# Side-chain swaps at a nanobody interface with pig triokinase/FMN cyclase

A tyrosine at the end of a helix, beside a patch of leucines and near a glycine-rich loop, marked the site on pig (Sus scrofa) triokinase/FMN cyclase (TKFC) against which this nanobody (VHH) was modelled. All structures and outcomes described here were computed, and none was measured in an experiment.

Target sequence: KQMVRVLERVCTTLLGLEDQLNALDRAAGDGDCGTTHSRAARAIQGWLKESPPPASPAQLLSKLSLLLLEKMGGSSGALYGLFLTAAAQPLKAKTDLAAWSAAMDAGLEAMQKYGKAAPGDRTMLDSLWAAGQELQAWKSPGANLLPVLTKALLENAEAAAEATKNMEAGAGRASYISSARLDQPDPGAVAAAAILRAILE

Starting nanobody: QLQLVESGGGLVQPGGSLRLSCEASGFTFSDYAMGWYRQAPGKQRELVAFIWSEGFTIYADSVKGRFTISRDNAKNTVYLQMNSLRPEDTAIYYCAAGLYPVGSKSYWGKGTPVTVSS

Backbone model:
Amino acid sequence: KQMVRVLERVCTTLLGLEDQLNALDRAAGDGDCGTTHSRAARAIQGWLKESPPPASPAQLLSKLSLLLLEKMGGSSGALYGLFLTAAAQPLKAKTDLAAWSAAMDAGLEAMQKYGKAAPGDRTMLDSLWAAGQELQAWKSPGANLLPVLTKALLENAEAAAEATKNMEAGAGRASYISSARLDQPDPGAVAAAAILRAILE
Amino acid sequence: QLQLVESGGGLVQPGGSLRLSCEASGFTFSDYAMGWYRQAPGKQRELVAFIWSEGFTIYADSVKGRFTISRDNAKNTVYLQMNSLRPEDTAIYYCAAGLYPVGSKSYWGKGTPVTVSS
């Protein structure tokens, strides 16, 4: 179905970015951000071959959260797991645009509260937060404005990912490094923006 | 540096209970999301439960309602209370830690075996 095609597109995107994300990760990390996202992509692909995905968006996000916690691991897996579990809650009753906006807000709030991340800390949150702000600003667009919202959301997320090159490392392992700016975008933010584009194209 | 040591495993009858503990050392425990995973003979490792700071938790469907994960940051310890144990819960149980929110590495303990058998 349509959801399987979206998930496959996300996986293909992440596999194609492996070397780039690893190279970006060497500036402040272990050089394995791309490998970690490829592990997640392969786990999702394997799951799709063995089982049809749940039809409910809430059940889908909950299953993806468990899969990433199990197979991706690390702080990236924990943050995606946290985001997806929280985002699934508003989608239990309704799946309209307002519910998806609420899902994004819930995921972002959970990452900030329990993941100890904030906008400006040079993480995947920077891209997701920018997308969430755009979505929140457009809460009730008419159907004819959805292409405009989608374009703006993706541009905001991608610009926020690029802007992380000017940020000091503010959370996680990067916070133990000197507070000098790194001149390269954060690989987690780049990956998050790419995931959003794969979903919405 | 970071060390995770599990304890509390053993042999128990179906319907019984066990409490697993995992003590962490080597740095600031509150910076880590913590989890329990298990691996049964001949199977791949699977998630059991995961806990973030301030008590946000996730459970695998197979253990919801029977298992409870908790943490005591003052003791640098995460617990897994396992109730209503079934033979299918037989596995080596591993404690894991992941750093907030940078990096991709997980840190693992050596595991504690749990056998549920008559």
């Amino acid at each position: 179905k349509q959801m399987v095609r979206v998930l496959e597109r996300v996986c293909t995107t992440l596999l194609g970015l492996e070397d780039q994300l690893n190279a970006l990760d060497r500036a402040a990390g272990d050089g394995d951000c791309g490998t970690t996202h490829s592990r997640a992509a392969r786990a999702i692909q394997g799951w799709l071959k063995e089982s049809p995905p749940p039809a409910s968006p809430a059940q889908l996000l909950s299953k993806l959260s468990l899969l990433l916690l199990e197979k991706m691991g690390g702080s990236s897996g924990a943050l995606y797991g946290l985001f997806l579990t929280a985002a699934a809650q508003p989608l239990k009753a309704k799946t309209d645009l307002a519910a998806w906006s609420a899902a994004m807000d819930a995921g972002l709030e959970a990452m900030q509260k329990y993941g100890k991340a904030a906008p400006g800390d040079r993480t995947m949150l920077d891209s997701l937060w920018a997308a969430g702000q755009e979505l929140q600003a457009w809460k009730s667009p008419g159907a004819n404005l959805l292409p405009v919202l989608t374009k703006a959301l993706l541009e905001n997320a991608e610009a926020a990912a690029e802007a992380t090159k000017n940020m000091e490392a503010g959370a996680g392992r990067a916070s133990y490094i000197s507070s000098a700016r790194l001149d390269q975008p954060d690989p987690g933010a780049v990956a998050a923006a790419a995931i959003l584009r794969a979903i919405l194209e | 540096q970071l060390q995770l040591v599990e304890s509390g495993g053993g042999l128990v009858q179906p319907g019984g209970s066990l409490r697993l503990s995992c003590e962490a050392s080597g740095f600031t425990f509150s910076d880590y999301a913590m989890g329990w995973y298990r691996q049964a003979p001949g199977k791949q490792r699977e998630l059991v439960a995961f806990i973030w700071s301030e008590g946000f938790t996730i459970y695998a469907d197979s253990v919801k309602g029977r298992f409870t994960i908790s943490r005591d940051n003052a003791k640098n310890t995460v617990y897994l209370q396992m109730n209503s144990l079934r033979p299918e819960d037989t596995a080596i149980y591993y404690c894991a830690a992941g750093l907030y929110p940078v990096g991709s590495k997980s840190y693992w303990g050596k595991g504690t075996p749990v056998t549920v058998s008559s």

Residues were numbered sequentially along each chain, not by an antibody scheme. Each variant was built from and compared with the parent, meaning the best design up to that point.

In the starting model, the nanobody's CDR2 and nearby framework covered a helical face formed by target L66, L69, A78, L82, T85 and Y114. CDR3 reached target G74, S75 and the surrounding loops, while CDR1 touched target K116.

## CDR3 and the helical face

The swap L99E put an acid in place of a CDR3 leucine whose backbone hydrogen-bonded to target S75. The variant was level with the parent by the score and was not kept. E99 only grazed S75, and binder F50 lost its contact with target A78, while binder P101 and S104 gained contacts with target K116 and D30, respectively. These gains and losses may have offset each other.

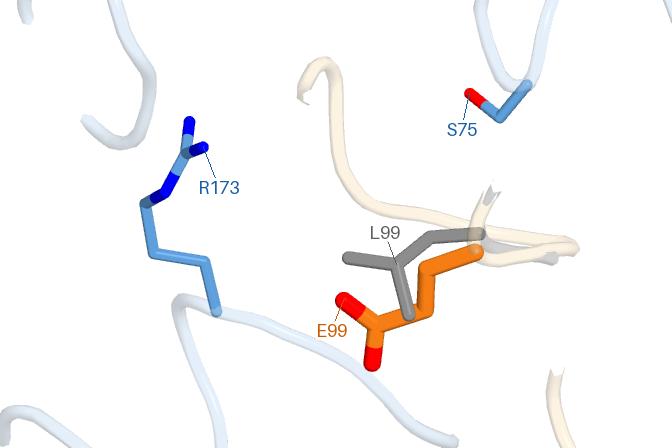
L99E is shown with the old side chain in gray, the new one in orange and target S75 and R173 in blue. The close-ups each come from a single predicted structure, whose polar contacts are dashed; only those that persist from model to model count as bonds in the text.

F56Y/S106D changed a CDR2 ring that rested on target L82, T85 and Y114, together with a CDR3 serine that hydrogen-bonded to the backbone of target G74. This variant outperformed the parent in silico and replaced it. Y56 kept the same three partners, whereas D106 made no persistent contact. The contacts did not explain the gain, and neither swap could be credited alone.

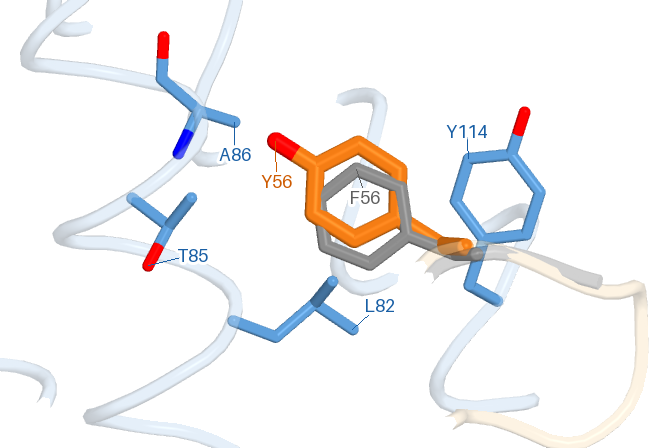
F56Y is shown with target L82, T85, A86 and Y114.

In F50N/D106S, a CDR2 phenylalanine lying against target L69 and A78 became asparagine, and the unengaged D106 returned to serine. The result was far inferior by the score and was discarded. No reliable pose was predicted. A small amide would plausibly cover that nonpolar patch poorly, although the swap at 106 may also have contributed.

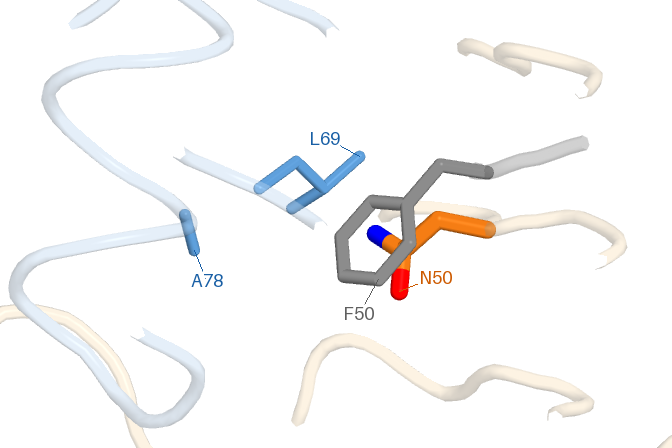
F50N is shown with target L69 and A78.

## Around target L82 and Y114

W52V removed a CDR2 tryptophan that contacted target L69, A78, G81 and L82 and hydrogen-bonded to the A78 backbone. By the score the two designs were comparable, so the parent stayed. V52 sat against target L82 and Y114, and binder I58 also reached L82. Target K116 gained a hydrogen bond from binder S53 and a salt bridge from binder E54. The neighbouring residues thus appeared to compensate for the missing ring.

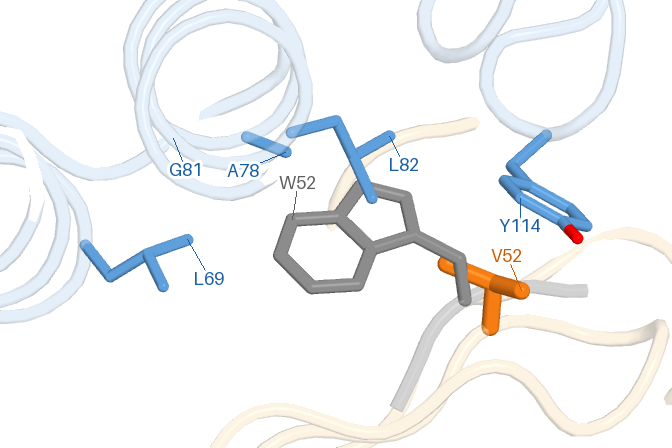
W52V is shown with target L69, A78, G81, L82 and Y114.

W52M exchanged the same tryptophan, with its broad packing and hydrogen bond, for a flexible thioether. It underperformed in silico and was dropped. M52 touched only target L82, and the pose shifted. Binder L2, F27 and Y32 met target Y176, but framework Y37 and Q44 lost their hydrogen bonds to the target L69 backbone and to K71. Since valine had been tolerated, the displaced framework seemed a likelier cause than reduced size alone.

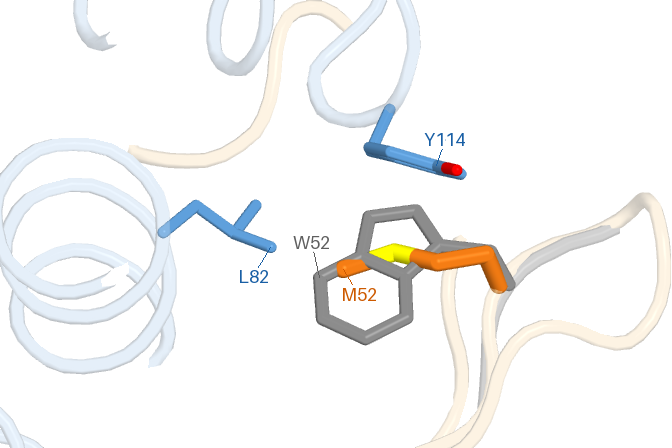
W52M is shown with target L82 and Y114, the old binder superposed on the new pose.

Y100H altered a CDR3 tyrosine that had touched target G115 and K116 at the start but had no stable partner in the parent. The variant performed about equally in silico and was not carried forward. In a shifted pose, the H100 backbone hydrogen-bonded to target S75 and R173. Binder G98 and L99 also gained contacts with S75, while binder D61 lost its salt bridge to target K63. One arrangement had apparently been traded for another of similar merit.

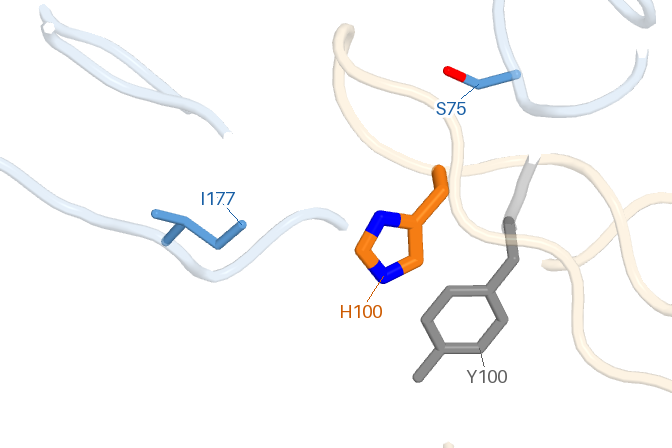
Y100H is shown with target S75 and I177, the old binder superposed on the new pose.

E54D/D106S shortened a CDR2 glutamate that leaned on target Y114 and again replaced D106, which lacked a consistent contact. The pair underperformed by a wide margin in silico and was rejected. The nanobody could not be placed with confidence. Aspartate may have been too short to lie along the target ring, but D106S had also been present in the earlier large loss, leaving the cause unresolved.

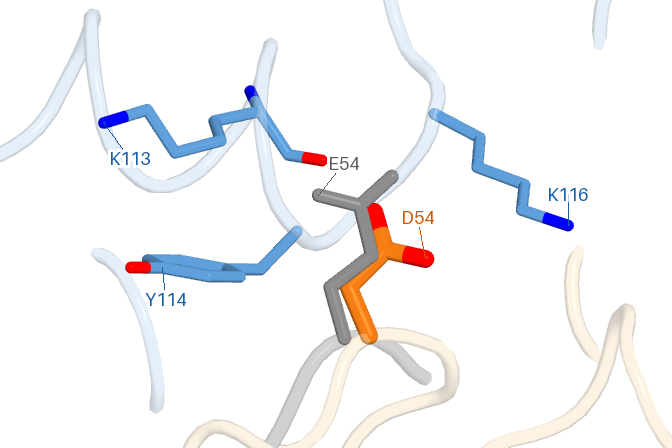
E54D is shown with target K113, Y114 and K116.

With W52Y, a phenol replaced the indole that spanned target L69, A78, G81 and L82. Superior by the score, this variant became the parent. Y52 packed against A78 and L82 and hydrogen-bonded to the backbone of both. It touched fewer residues than tryptophan had, which suggested that a ring with a well-placed polar group suited this helix better than bulk did. Neither valine nor methionine offered that combination.

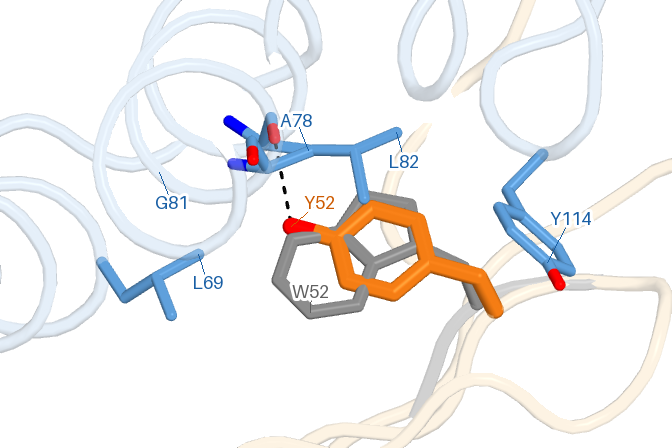
W52Y is shown with target L69, A78, G81, L82 and Y114.

E54I put a branched hydrocarbon in place of the glutamate beside target Y114. It proved far inferior to the parent by the score and was set aside. With no trustworthy pose, new contacts could not be assigned. This single swap showed that position 54 mattered in its own right. Glutamate may have combined reach and flexibility with a charge suited to nearby target K113 and K116, whereas aspartate kept only the charge and isoleucine lost it.

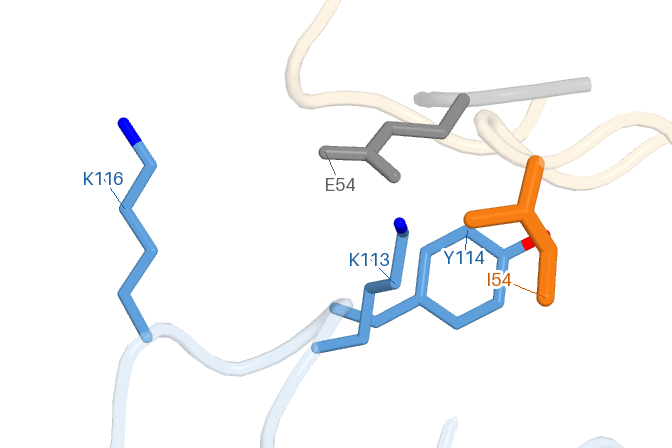
E54I is shown with target K113, Y114 and K116.

Y52A reduced to a methyl group the tyrosine that packed against and hydrogen-bonded to target A78 and L82. In silico it underperformed severely, and Y52 was retained. The prediction gave no dependable complex. Alanine was probably too small to preserve even the L82 contact that every other residue tried here had made.

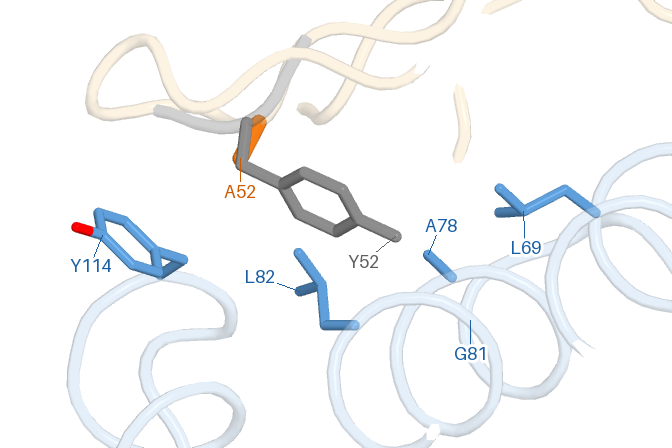
Y52A is shown with target L69, A78, G81, L82 and Y114.

Y56H introduced an imidazole where the binder's tyrosine lay across target L82, T85 and Y114. The parent was far superior by the score and remained in place. The variant's pose was too uncertain to interpret. Because phenylalanine and tyrosine had both fitted here, the smaller, more polar histidine was presumably a poor match for this largely nonpolar surface.

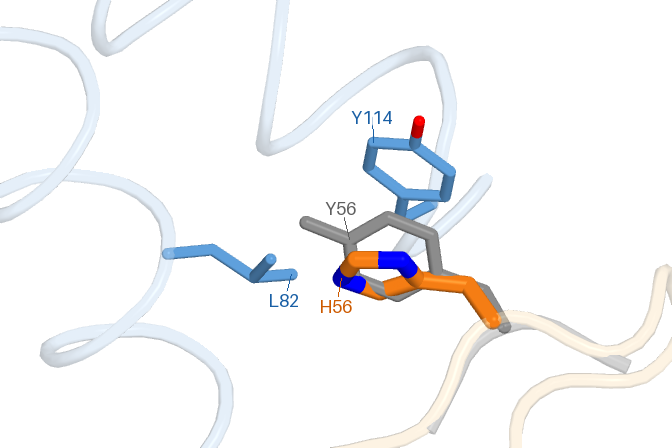
Y56H is shown with target L82 and Y114, the old binder superposed on the new pose.

## CDR3 and the loops around target G74

G98V added a side chain to a CDR3 glycine that had no lasting target contact. The variant outperformed the parent by a large margin in silico and took its place. V98 packed against target G74, binder Y100 and the P101 backbone engaged target S75, and the binder S30 backbone hydrogen-bonded to target K116. Valine may have filled space over the target glycine, and its restricted backbone may have steadied CDR3.

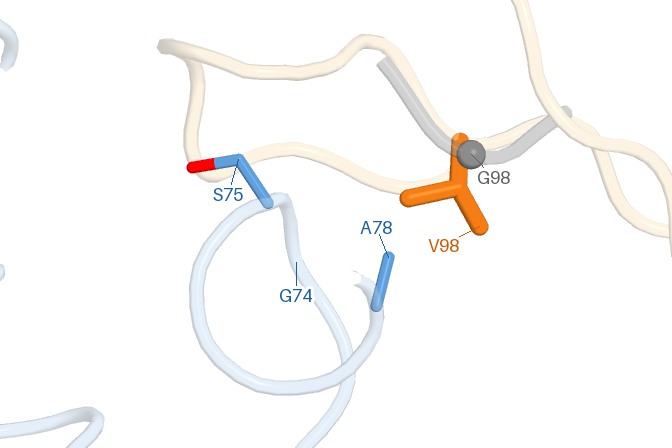
G98V is shown with target G74, S75 and A78.

V102L/D106S enlarged a CDR3 valine that only brushed target S75, T123 and R173, and replaced D106, which now hydrogen-bonded to the target G74 backbone. The outcome was essentially unchanged by the score, and neither swap was kept. L102 rested on target T123, G170 and R173, while S106 scarcely reached G74. Added packing may have balanced the lost hydrogen bond. In this background, at least, D106 was not essential.

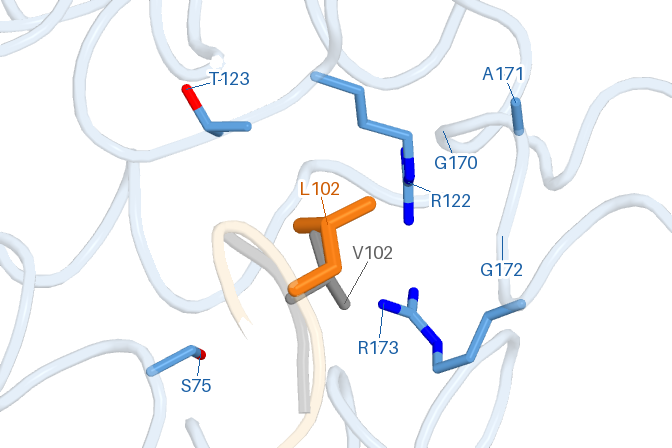
V102L is shown with target residues including S75, T123, G170 and R173.

S104H replaced a CDR3 serine that hydrogen-bonded to target D30 and D32. It roughly matched the parent in silico and was not adopted. H104 hydrogen-bonded to and packed against D30 alone. The binder V102 backbone gained a bond to target R173, while binder G103 lost its bonds to target S75. The larger side chain seemed to redistribute contacts without net benefit.

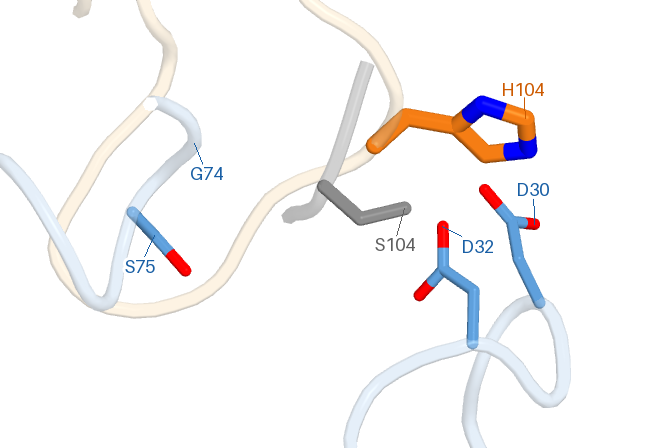
S104H is shown with target D30, D32, G74 and S75.

## The interface as a whole

The best design carried W52Y/F56Y/G98V/S106D. It was far superior to the starting nanobody by the score, and its interface was predicted with confidence.

Final nanobody: QLQLVESGGGLVQPGGSLRLSCEASGFTFSDYAMGWYRQAPGKQRELVAFIYSEGYTIYADSVKGRFTISRDNAKNTVYLQMNSLRPEDTAIYYCAAVLYPVGSKDYWGKGTPVTVSS

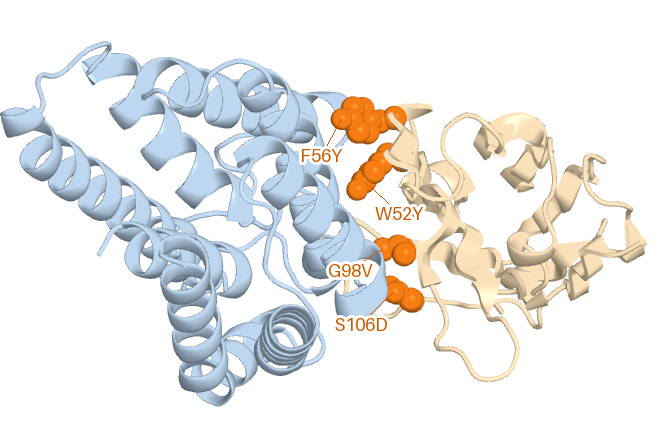
The final complex is shown with the target in pale blue, the binder in pale orange and the side chains that differ from the start as orange spheres.

On the target's helical face, the predictions favored an aromatic CDR2: tyrosine at binder position 52, bonded to the target A78 and L82 backbones, and a six-membered ring at 56 across target L82, T85 and Y114. Binder L47, F50 and I58 covered target L69, with framework Y37 and Q44 adding hydrogen bonds alongside. In CDR3 they favored valine over glycine at 98, against target G74, in a loop that also engaged target D30, D32, S75 and K116. The swaps tried at binder 99, 100, 102 and 104 brought no clear gain.

The predictions favored keeping binder E54, although it had no steady contact in the final model, and avoiding isoleucine there, methionine or alanine at 52, and histidine at 56. Asparagine at 50 and aspartate at 54 also looked unfavorable, with less certainty, because each was tried only alongside D106S.